A lone tryptophan stands out among the many charged and polar side chains of this site, a face of β-strands on human PRELI domain-containing protein 2 (PRELID2).

The target sequence is: MGVSVDVHQVYKYPFEQVVASFLRKYPNPMDKNVISVKIMEEKRDESTGVIYRKRIAICQNVVPEILRKSLSTLVILCWKKVSILKVPNIQLEEESWLNPRERNMAIRSHCLTWTQYASMKEESVFRESMENPNWTEFIQRGRISITGVGFLNCVLETFASTFLRQGAQKGIRIMEMLLKEQCGAPLAE

The binder is an antibody Fv, its heavy chain (HC) and light chain (LC) each numbered sequentially, and it starts as: VH: QVQLQESGAGLVKPSETLSLTCGVAGGSFSDYYWSWIRQPPGKGLEWIGEIYKSGHSDYNPSLKSRVTISVDTSKSQFSLKLSSVTAADTAVYYCARGMNYHDLFDAFDIWGQGTLVTVSS VL: DIQMTQSPSILSASVGDRVTITCRASQSISSWLAWYQQKPGKAPTLVIYKASSLESGVPSRFSGTESGTEFTLTISSLQPDDFATYYCQQYDSYPLTFGQGTKLEIK

Predicted structure:
């Protein structure tokens, strides 16, 4: 049983500015949960111009703090019995396909931590807005599936989906601040 | 141009393990999610699970206790093992490709031809 | 699990007819719905993705629409090649689930 999270945002800045800000998003002082980001692979497809990049991010594991703040006895008991949730850091793998010619970028990420019990993954697209070529549409989908803890699967999926939504909202705020700081006021229609 | 081909034994005895391999030809293996989907004779479709090049897999909860999907990127292949089979596992088994990374997760845009696996003594 | 309920189960029609097949999701799936065509003895083929986007190589007489949790596949002028079984599939969340199918038969 799983849950999904959808995010849709239009940045009122051209694609190139949005992508430049996105690529500078990490490490970012405003996102203290991201400890490090390392580029693992980069390839350019000469025929299409697509730039593929693979990164590994190391993040603070905030799940134990979220679970400890829960008043639910059942969630606390689940946390105590699953030692893999107590690891100090989590690893995220991110892949990106930047197409400057078509003015789009796709991002695919998954959590490399907790794979025995959970699947957490996201796919995102930045592309030129159909409303205004000077604006950038951002669409992000997250999927979360937690198994192996019985009835608690749904409770943990709810916590994880809330965390994913909060992370997406934080990412949007960081992007808006970076765009304003680096590129000025948003473009009007 | 991209072709998927299922292979494996078409007859499996009850309580044993069903094992299939899907070979991928004529296209990129590394940019897609890969799925197994089955169809009992005369019935609808059931998603079994999916795998990525990293080995990360997701399974239908109804089958998760019996299913393993594996990947071998060097051979552009992925495989299905379903343990402890019964007559209810008799079906045509398909491998399928999820959509391109721009299309945000998986509908299945390319399918293998399918292979019938019968569970019978 | 998200249940996908198709109607009708069987649809009889003639070449040239405009036909519609519906699929209802048991909860919101946004636009994450696909339609497949399956002919006897063959694998399904993708017709529509993201509720309304036509897959490459699929004739323009096929179209998809959505309203809330109800999704519709329309064939504007039925051709002999279109007699098949049609399945909807949600890809909003795990497990991925299919409708039970609609068999489109010659009248």
């Amino acid at each position: 049983m799983g849950v999904s999270v959808d995010v849709h945002q239009v940045y009122k800045y051209p694609f190139e500015q949005v992508v430049a800000s996105f690529l500078r998003k990490y490490p970012n002082p405003m996102d203290k949960n991201v400890i490090s980001v390392k580029i693992m692979e980069e390839k350019r497809d000469e025929s299409t111009g697509v730039i593929y990049r693979k990164r590994i991010a190391i993040c603070q594991n905030v799940v134990p703090e979220i679970l400890r703040k829960s008043l639910s006895t059942l969630v606390i008991l689940c946390w105590k019995k699953v030692s893999i949730l107590k690891v100090p850091n989590i690893q995220l793998e991110e892949e990106s396909w930047l197409n400057p010619r078509e003015r789009n970028m796709a991002i695919r990420s998954h959590c490399l931590t907790w794979t025995q019990y959970a699947s957490m993954k996201e796919e995102s697209v930045f592309r030129e807005s159909m409303e205004n070529p000077n604006w950038t549409e951002f669409i992000q989908r997250g999927r979360i599936s937690i198994t192996g803890v019985g009835f608690l699967n749904c409770v943990l999926e709810t916590f994880a989906s809330t965390f994913l939504r909060q992370g997406a909202q934080k990412g949007i705020r960081i992007m808006e601040m970076l765009l304003k700081e680096q590129c000025g006021a948003p473009l009007a229609e | 141009q991209v072709q998927l081909q299922e292979s494996g034994a078409g007859l499996v005895k009850p309580s044993e393990t069903l094992s299939l391999t899907c070979g991928v030809a004529g296209g990129s293996f590394s940019d897609y999610y890969w799925s197994w989907i089955r169809q009992p004779p005369g019935k609808g479709l059931e998603w079994i699970g999916e795998i990525y090049k990293s080995g990360h897999s997701d399974y239908n909860p109804s089958l998760k206790s019996r299913v393993t999907i594996s990947v071998d990127t060097s051979k552009s292949q992925f495989s299905l093992k379903l343990s402890s089979v019964t007559a209810a596992d008799t079906a045509v088994y398909y491998c399928a490709r999820g959509m391109n990374y721009h299309d945000l997760f998986d509908a299945f845009d390319i399918w293998g031809q399918g292979t019938l696996v019968t569970v019978s003594s | 699990d998200i249940q996908m309920t198709q109607s009708p189960s069987i649809l009889s029609a003639s070449v040239g007819d405009r036909v519609t097949i519906t699929c209802r999701a048991s909860q919101s799936i946004s636009s994450w719905l696909a339609w497949y065509q399956q002919k006897p003895g063959k694998a399904p083929t993708l017709v529509i993705y993201k509720a309304s986007s036509l897959e490459s190589g699929v004739p323009s007489r096929f179209s998809g629409t959505e309203s809330g949790t109800e999704f519709t596949l329309t064939i504007s002028s039925l051709q002999p090649d279109d007699f098949a079984t049609y399945y909807c599939q949600q890809y909003d969340s795990y497990p991925l689930t299919f409708g039970q199918g609609t068999k489109l038969e010659i009248k």

Every structure here is a prediction, and every effect on binding is computed from it rather than measured.

What does HC M99V do at the base of CDR-H3? It is predicted to weaken binding greatly. The methionine only grazes target Arg108, yet with valine no reliable complex emerges. So faint a contact hardly explains this; branching near the backbone may disturb the loop.

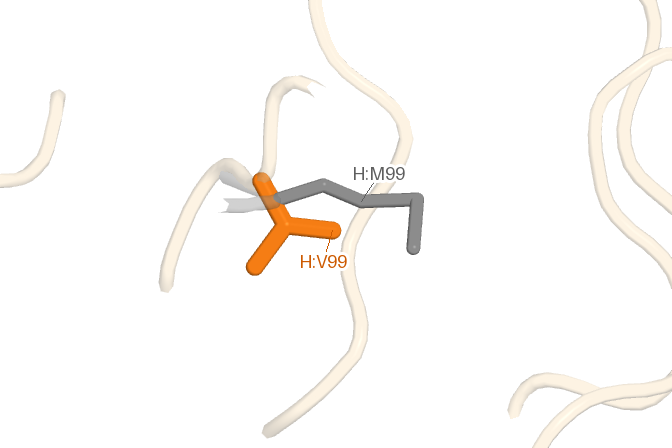
HC M99V is shown with the old side chain gray and the new one orange; target residues, blue in other close-ups, are too distant to appear. Each close-up shows one of several predicted models, with close polar atoms joined by dashes; the text goes by what most predictions agree on, which may be fewer bonds.

How does HC M99I fare alongside LC Y94Q? This mutant comes out far behind the start in the prediction, its placement uncertain. LC Tyr94, in CDR-L3, lies against target Lys121 and Arg143 and hydrogen-bonds to that lysine. Glutamine lacks the ring and isoleucine branches like valine, so either could be responsible.

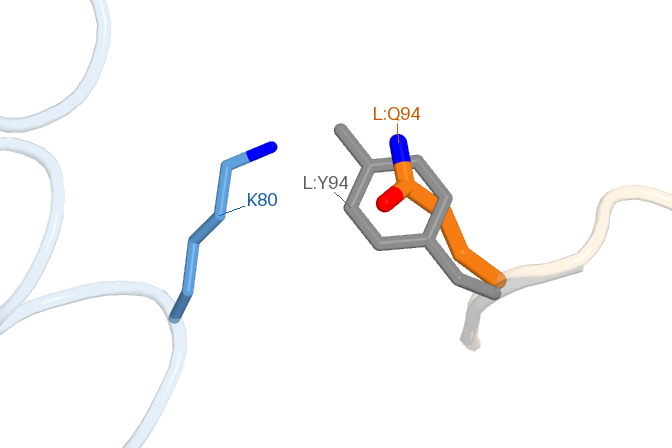
LC Y94Q is shown with target Lys80.

What follows from HC L104K with LC K50Q? Predicted binding weakens sharply, and no convincing arrangement remains. The LC change removes a positive charge near target Arg127, which seems helpful. However, HC Leu104 in CDR-H3 nestles against target residues including Val125, Ile139 and Arg141, and nonpolar side chains beside an arginine probably make a poor home for lysine.

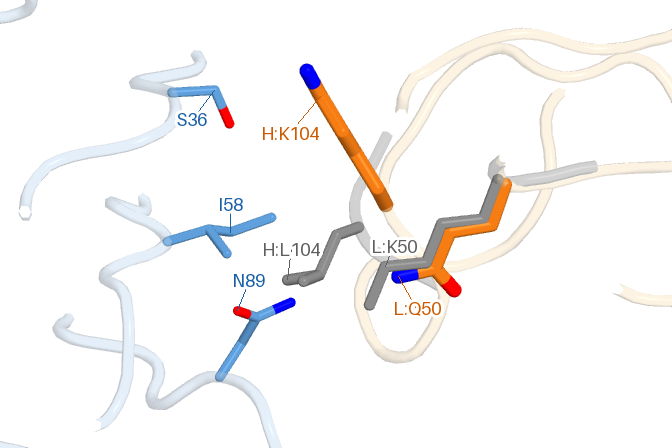
HC L104K and LC K50Q appear with target Ser36, Ile58 and Asn89.

Where does HC S57T/M99L land? It comes out ahead in the prediction and replaces the start as the running best. Neither new residue, in CDR-H2 or CDR-H3, steadily touches the target, so contacts do not explain the gain or assign the credit. Leucine, like methionine, is unbranched at its β-carbon, which fits the idea that HC position 99 shapes the loop.

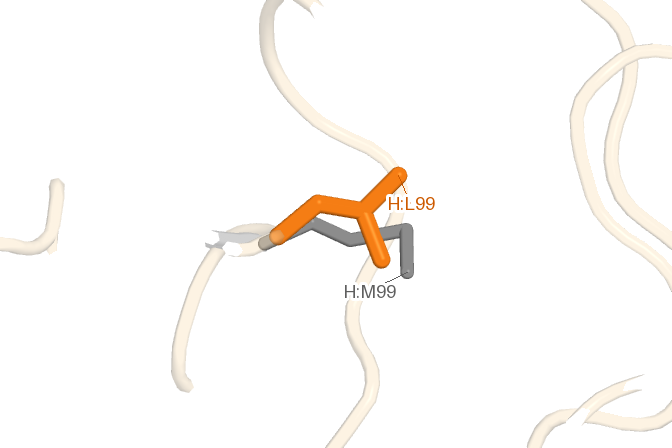
HC M99L is shown with no target residue near enough to draw.

What happens with HC T57F on this new background? It is predicted to weaken binding severely, leaving no dependable complex. The threonine has no steady target contact to lose, so perhaps the bulky ring crowds CDR-H2.

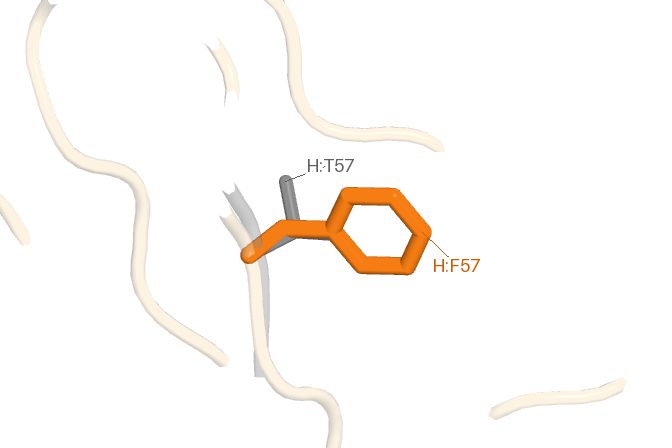
HC T57F appears with no target residue in drawing range.

And HC Y32D/N100V, in CDR-H1 and CDR-H3? The pair falls far behind the running best in the prediction and cannot be placed with confidence. HC Tyr32 only brushes target Arg108, and HC Asn100 has no steady target partner. The cause may lie in loop support, since the contacts say little.

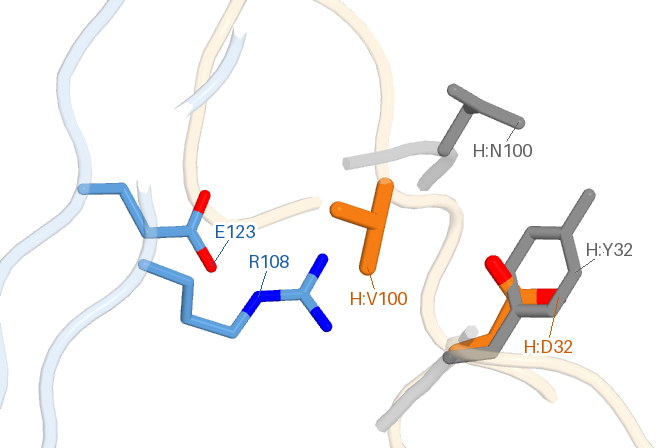
HC Y32D/N100V is drawn with target Arg108 and Glu123.

What should we expect of HC N100T/F105S, both in CDR-H3? This mutant comes out slightly ahead in the prediction and becomes the running best. HC Phe105 rests against target Lys121, Glu122, Glu123, Arg141 and Arg143. Serine gives up that packing, keeps the backbone hydrogen bond to Glu123 and adds one to Arg141. A small polar residue plausibly suits such charged surroundings, though HC Thr100, now skimming target Arg108, may contribute. Elsewhere, HC Tyr33 and Tyr52 lose contacts with target His110.

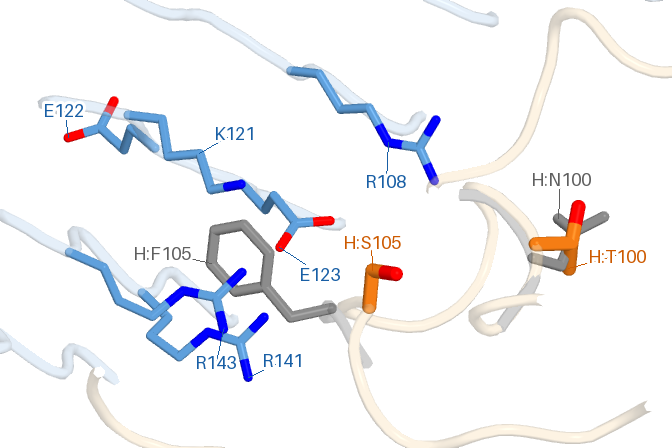
HC N100T/F105S is shown with target Arg108, Lys121, Glu122, Glu123, Arg141 and Arg143.

How does HC Y101W/S105F compare? It is predicted to weaken binding greatly. Tryptophan keeps the tyrosine's packing against target Trp97 and Ala106 and also reaches Arg108. The returning phenylalanine, however, loses serine's backbone hydrogen bonds and scarcely meets target Arg141. Two enlarged side chains may be more than this loop can seat.

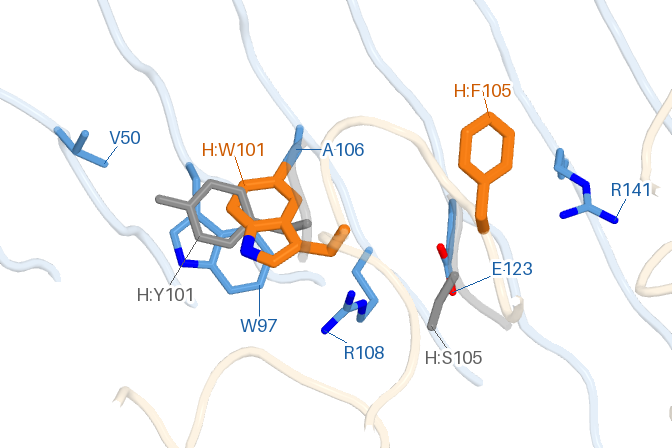
HC Y101W/S105F appears with target Val50, Trp97, Ala106, Arg108, Glu123 and Arg141.

What about HC S105F/D106K? The prediction puts it far behind, with no trustworthy complex. HC Asp106 forms a salt bridge with target Arg143, and lysine would turn attraction into repulsion. That is a likely cause, though the phenylalanine's share cannot be separated.

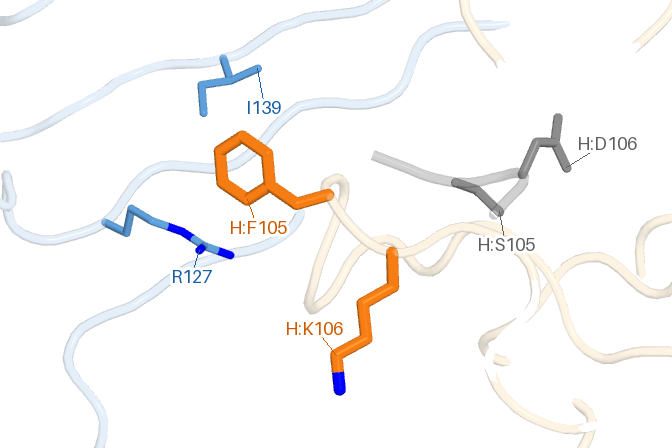
HC S105F/D106K is drawn with target Arg127 and Ile139.

Which way does HC T100G/S105F go? It comes out far behind in the prediction, its binding mode unresolved. Glycine removes a light touch on target Arg108 and may loosen CDR-H3, while phenylalanine returns bulk to the charged patch. Either could matter.

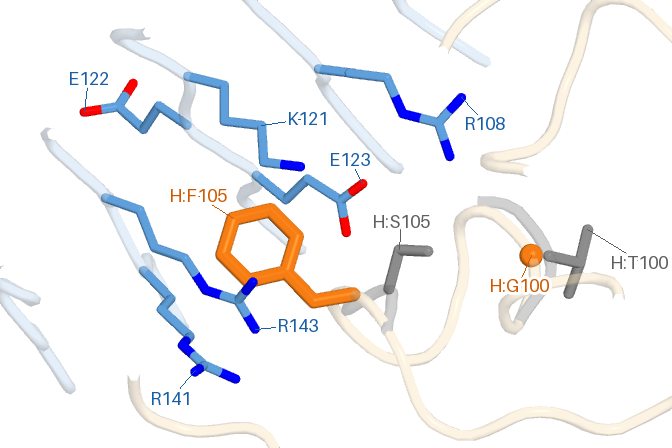
HC T100G/S105F is shown with target Arg108, Lys121, Glu122, Glu123, Arg141 and Arg143.

What comes of HC H56Y/H102Y? It is predicted to strengthen binding slightly, and both changes join the running best. In CDR-H2, HC His56 contacts target His110 and Ser119; tyrosine extends the packing to Cys111, Thr115 and Lys121 and hydrogen-bonds to the backbone of Cys111 and Met120. In CDR-H3, HC Tyr102 turns glancing contacts into packing and a hydrogen bond with target Asn104. HC Tyr33 and Tyr52 also regain target His110. Tyrosine's longer reach may help at either position.

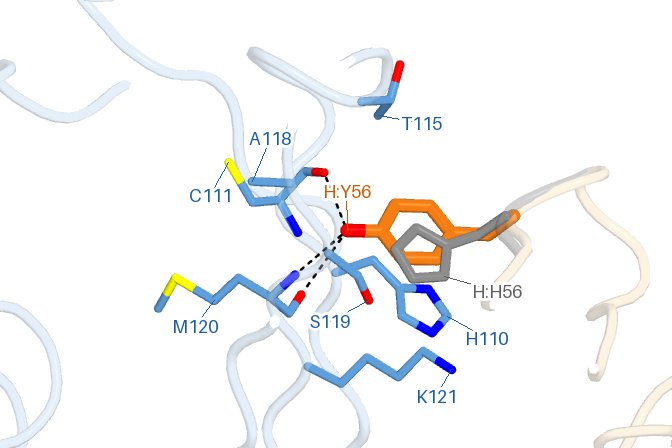
HC H56Y appears with target His110, Cys111, Thr115, Ala118, Ser119, Met120 and Lys121.

How does HC S105D do with LC K50N? Predicted binding drops steeply, and the Fv finds no reliable position. HC Ser105 by now has side-chain hydrogen bonds to target Glu123 and Arg143, and aspartate may be repelled by that glutamate despite the nearby arginines. LC Lys50, in CDR-L2, only grazes target Ile139, but its loss could also count.

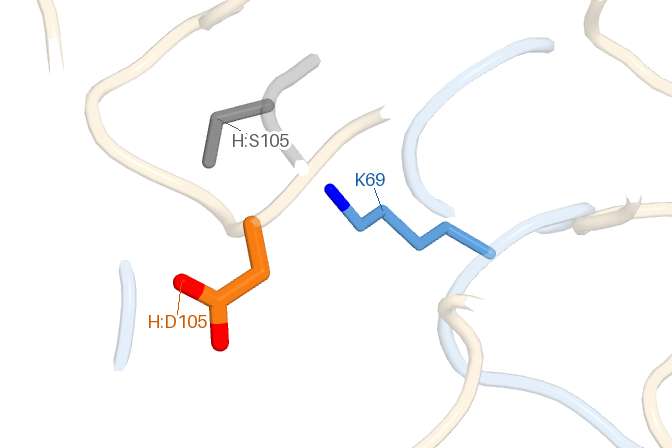
HC S105D is drawn with target Lys69.

And if the pairing is HC Y52Q/S105D? This too comes out far behind in the prediction, without a credible complex. HC Tyr52 lies against target Glu95, Arg108 and His110 and hydrogen-bonds to the first two, a role glutamine probably cannot fill. Both aspartate mutants fare badly, but neither isolates that change.

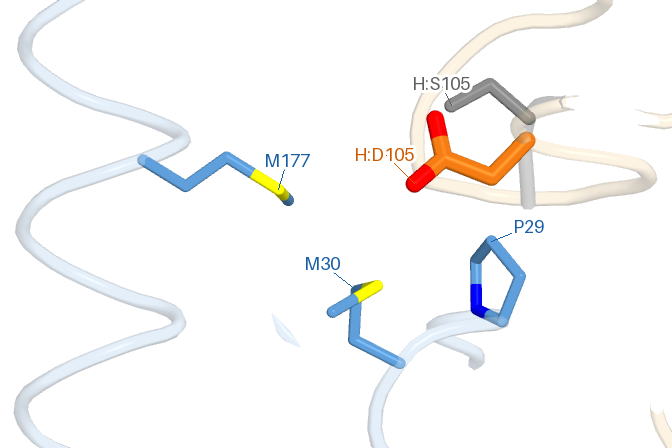
HC S105D appears with target Pro29, Met30 and Met177.

What does HC Y56K do alone? It is predicted to weaken binding greatly, and the docking becomes uncertain. Lysine likely cannot reproduce the tyrosine's broad packing and bonds to the target backbone, and it would bring positive charge near target Lys121.

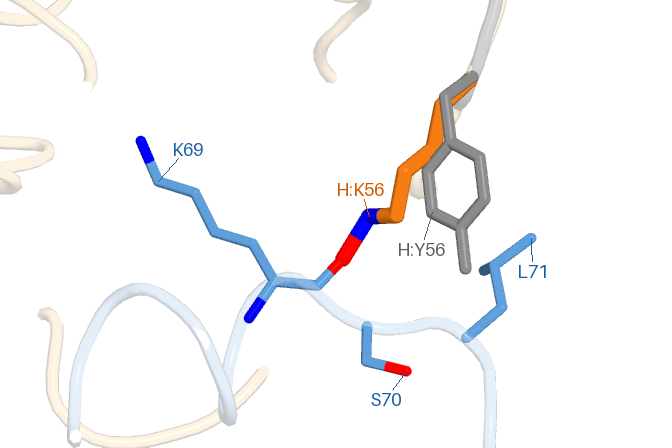
HC Y56K is shown with target Lys69, Ser70 and Leu71.

Where does HC D31W/Y32W, in CDR-H1, rank? It comes out slightly behind in the prediction. HC Trp31 keeps the aspartate's contacts with target Trp97 and Arg108 and adds packing against target Tyr52, while HC position 32 still only brushes Arg108. Meanwhile, HC Tyr56 loses its packing against target Cys111 and Lys121, so a gain at one edge may be paid for elsewhere.

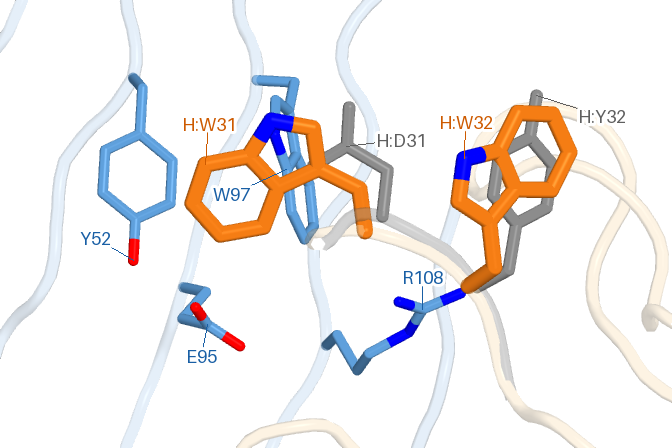
HC D31W/Y32W is drawn with target Tyr52, Glu95, Trp97 and Arg108.

The best design overall carries HC H56Y/S57T/M99L/N100T/H102Y/F105S with the LC unchanged, and comes out far ahead of the start in the prediction, with a confidently modelled interface. Its sequence is: VH: QVQLQESGAGLVKPSETLSLTCGVAGGSFSDYYWSWIRQPPGKGLEWIGEIYKSGYTDYNPSLKSRVTISVDTSKSQFSLKLSSVTAADTAVYYCARGLTYYDLSDAFDIWGQGTLVTVSS VL: DIQMTQSPSILSASVGDRVTITCRASQSISSWLAWYQQKPGKAPTLVIYKASSLESGVPSRFSGTESGTEFTLTISSLQPDDFATYYCQQYDSYPLTFGQGTKLEIK

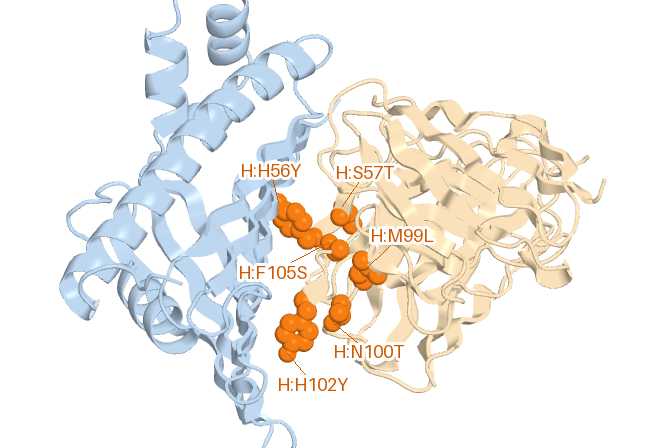
The whole final complex shows the target in pale blue, the binder in pale orange and the side chains that differ from the start as orange spheres.

What, then, does this target want? The predictions favor tyrosines spread across its strands: HC Tyr33 and Tyr52 at target Arg108 and His110, HC Tyr56 by Cys111, HC Tyr101 on Trp97, HC Tyr102 at Asn104, and LC Tyr94 over Lys121 and Arg143. The favored design also pairs opposite charges, with HC Glu50 and Asp58 at target Lys121, HC Lys53 at Glu95 and HC Asp106 at Arg143. Within HC CDR-H3, the preferred combination has leucine at 99 and 104, threonine at 100 and a small, neutral serine at 105.

From single changes, the predictions advise against HC Val99, Phe57 and Lys56. Less certainly, from paired changes, they discourage lysine at HC 104 or 106, aspartate at HC 105, and giving up the ring of HC Tyr52 or LC Tyr94.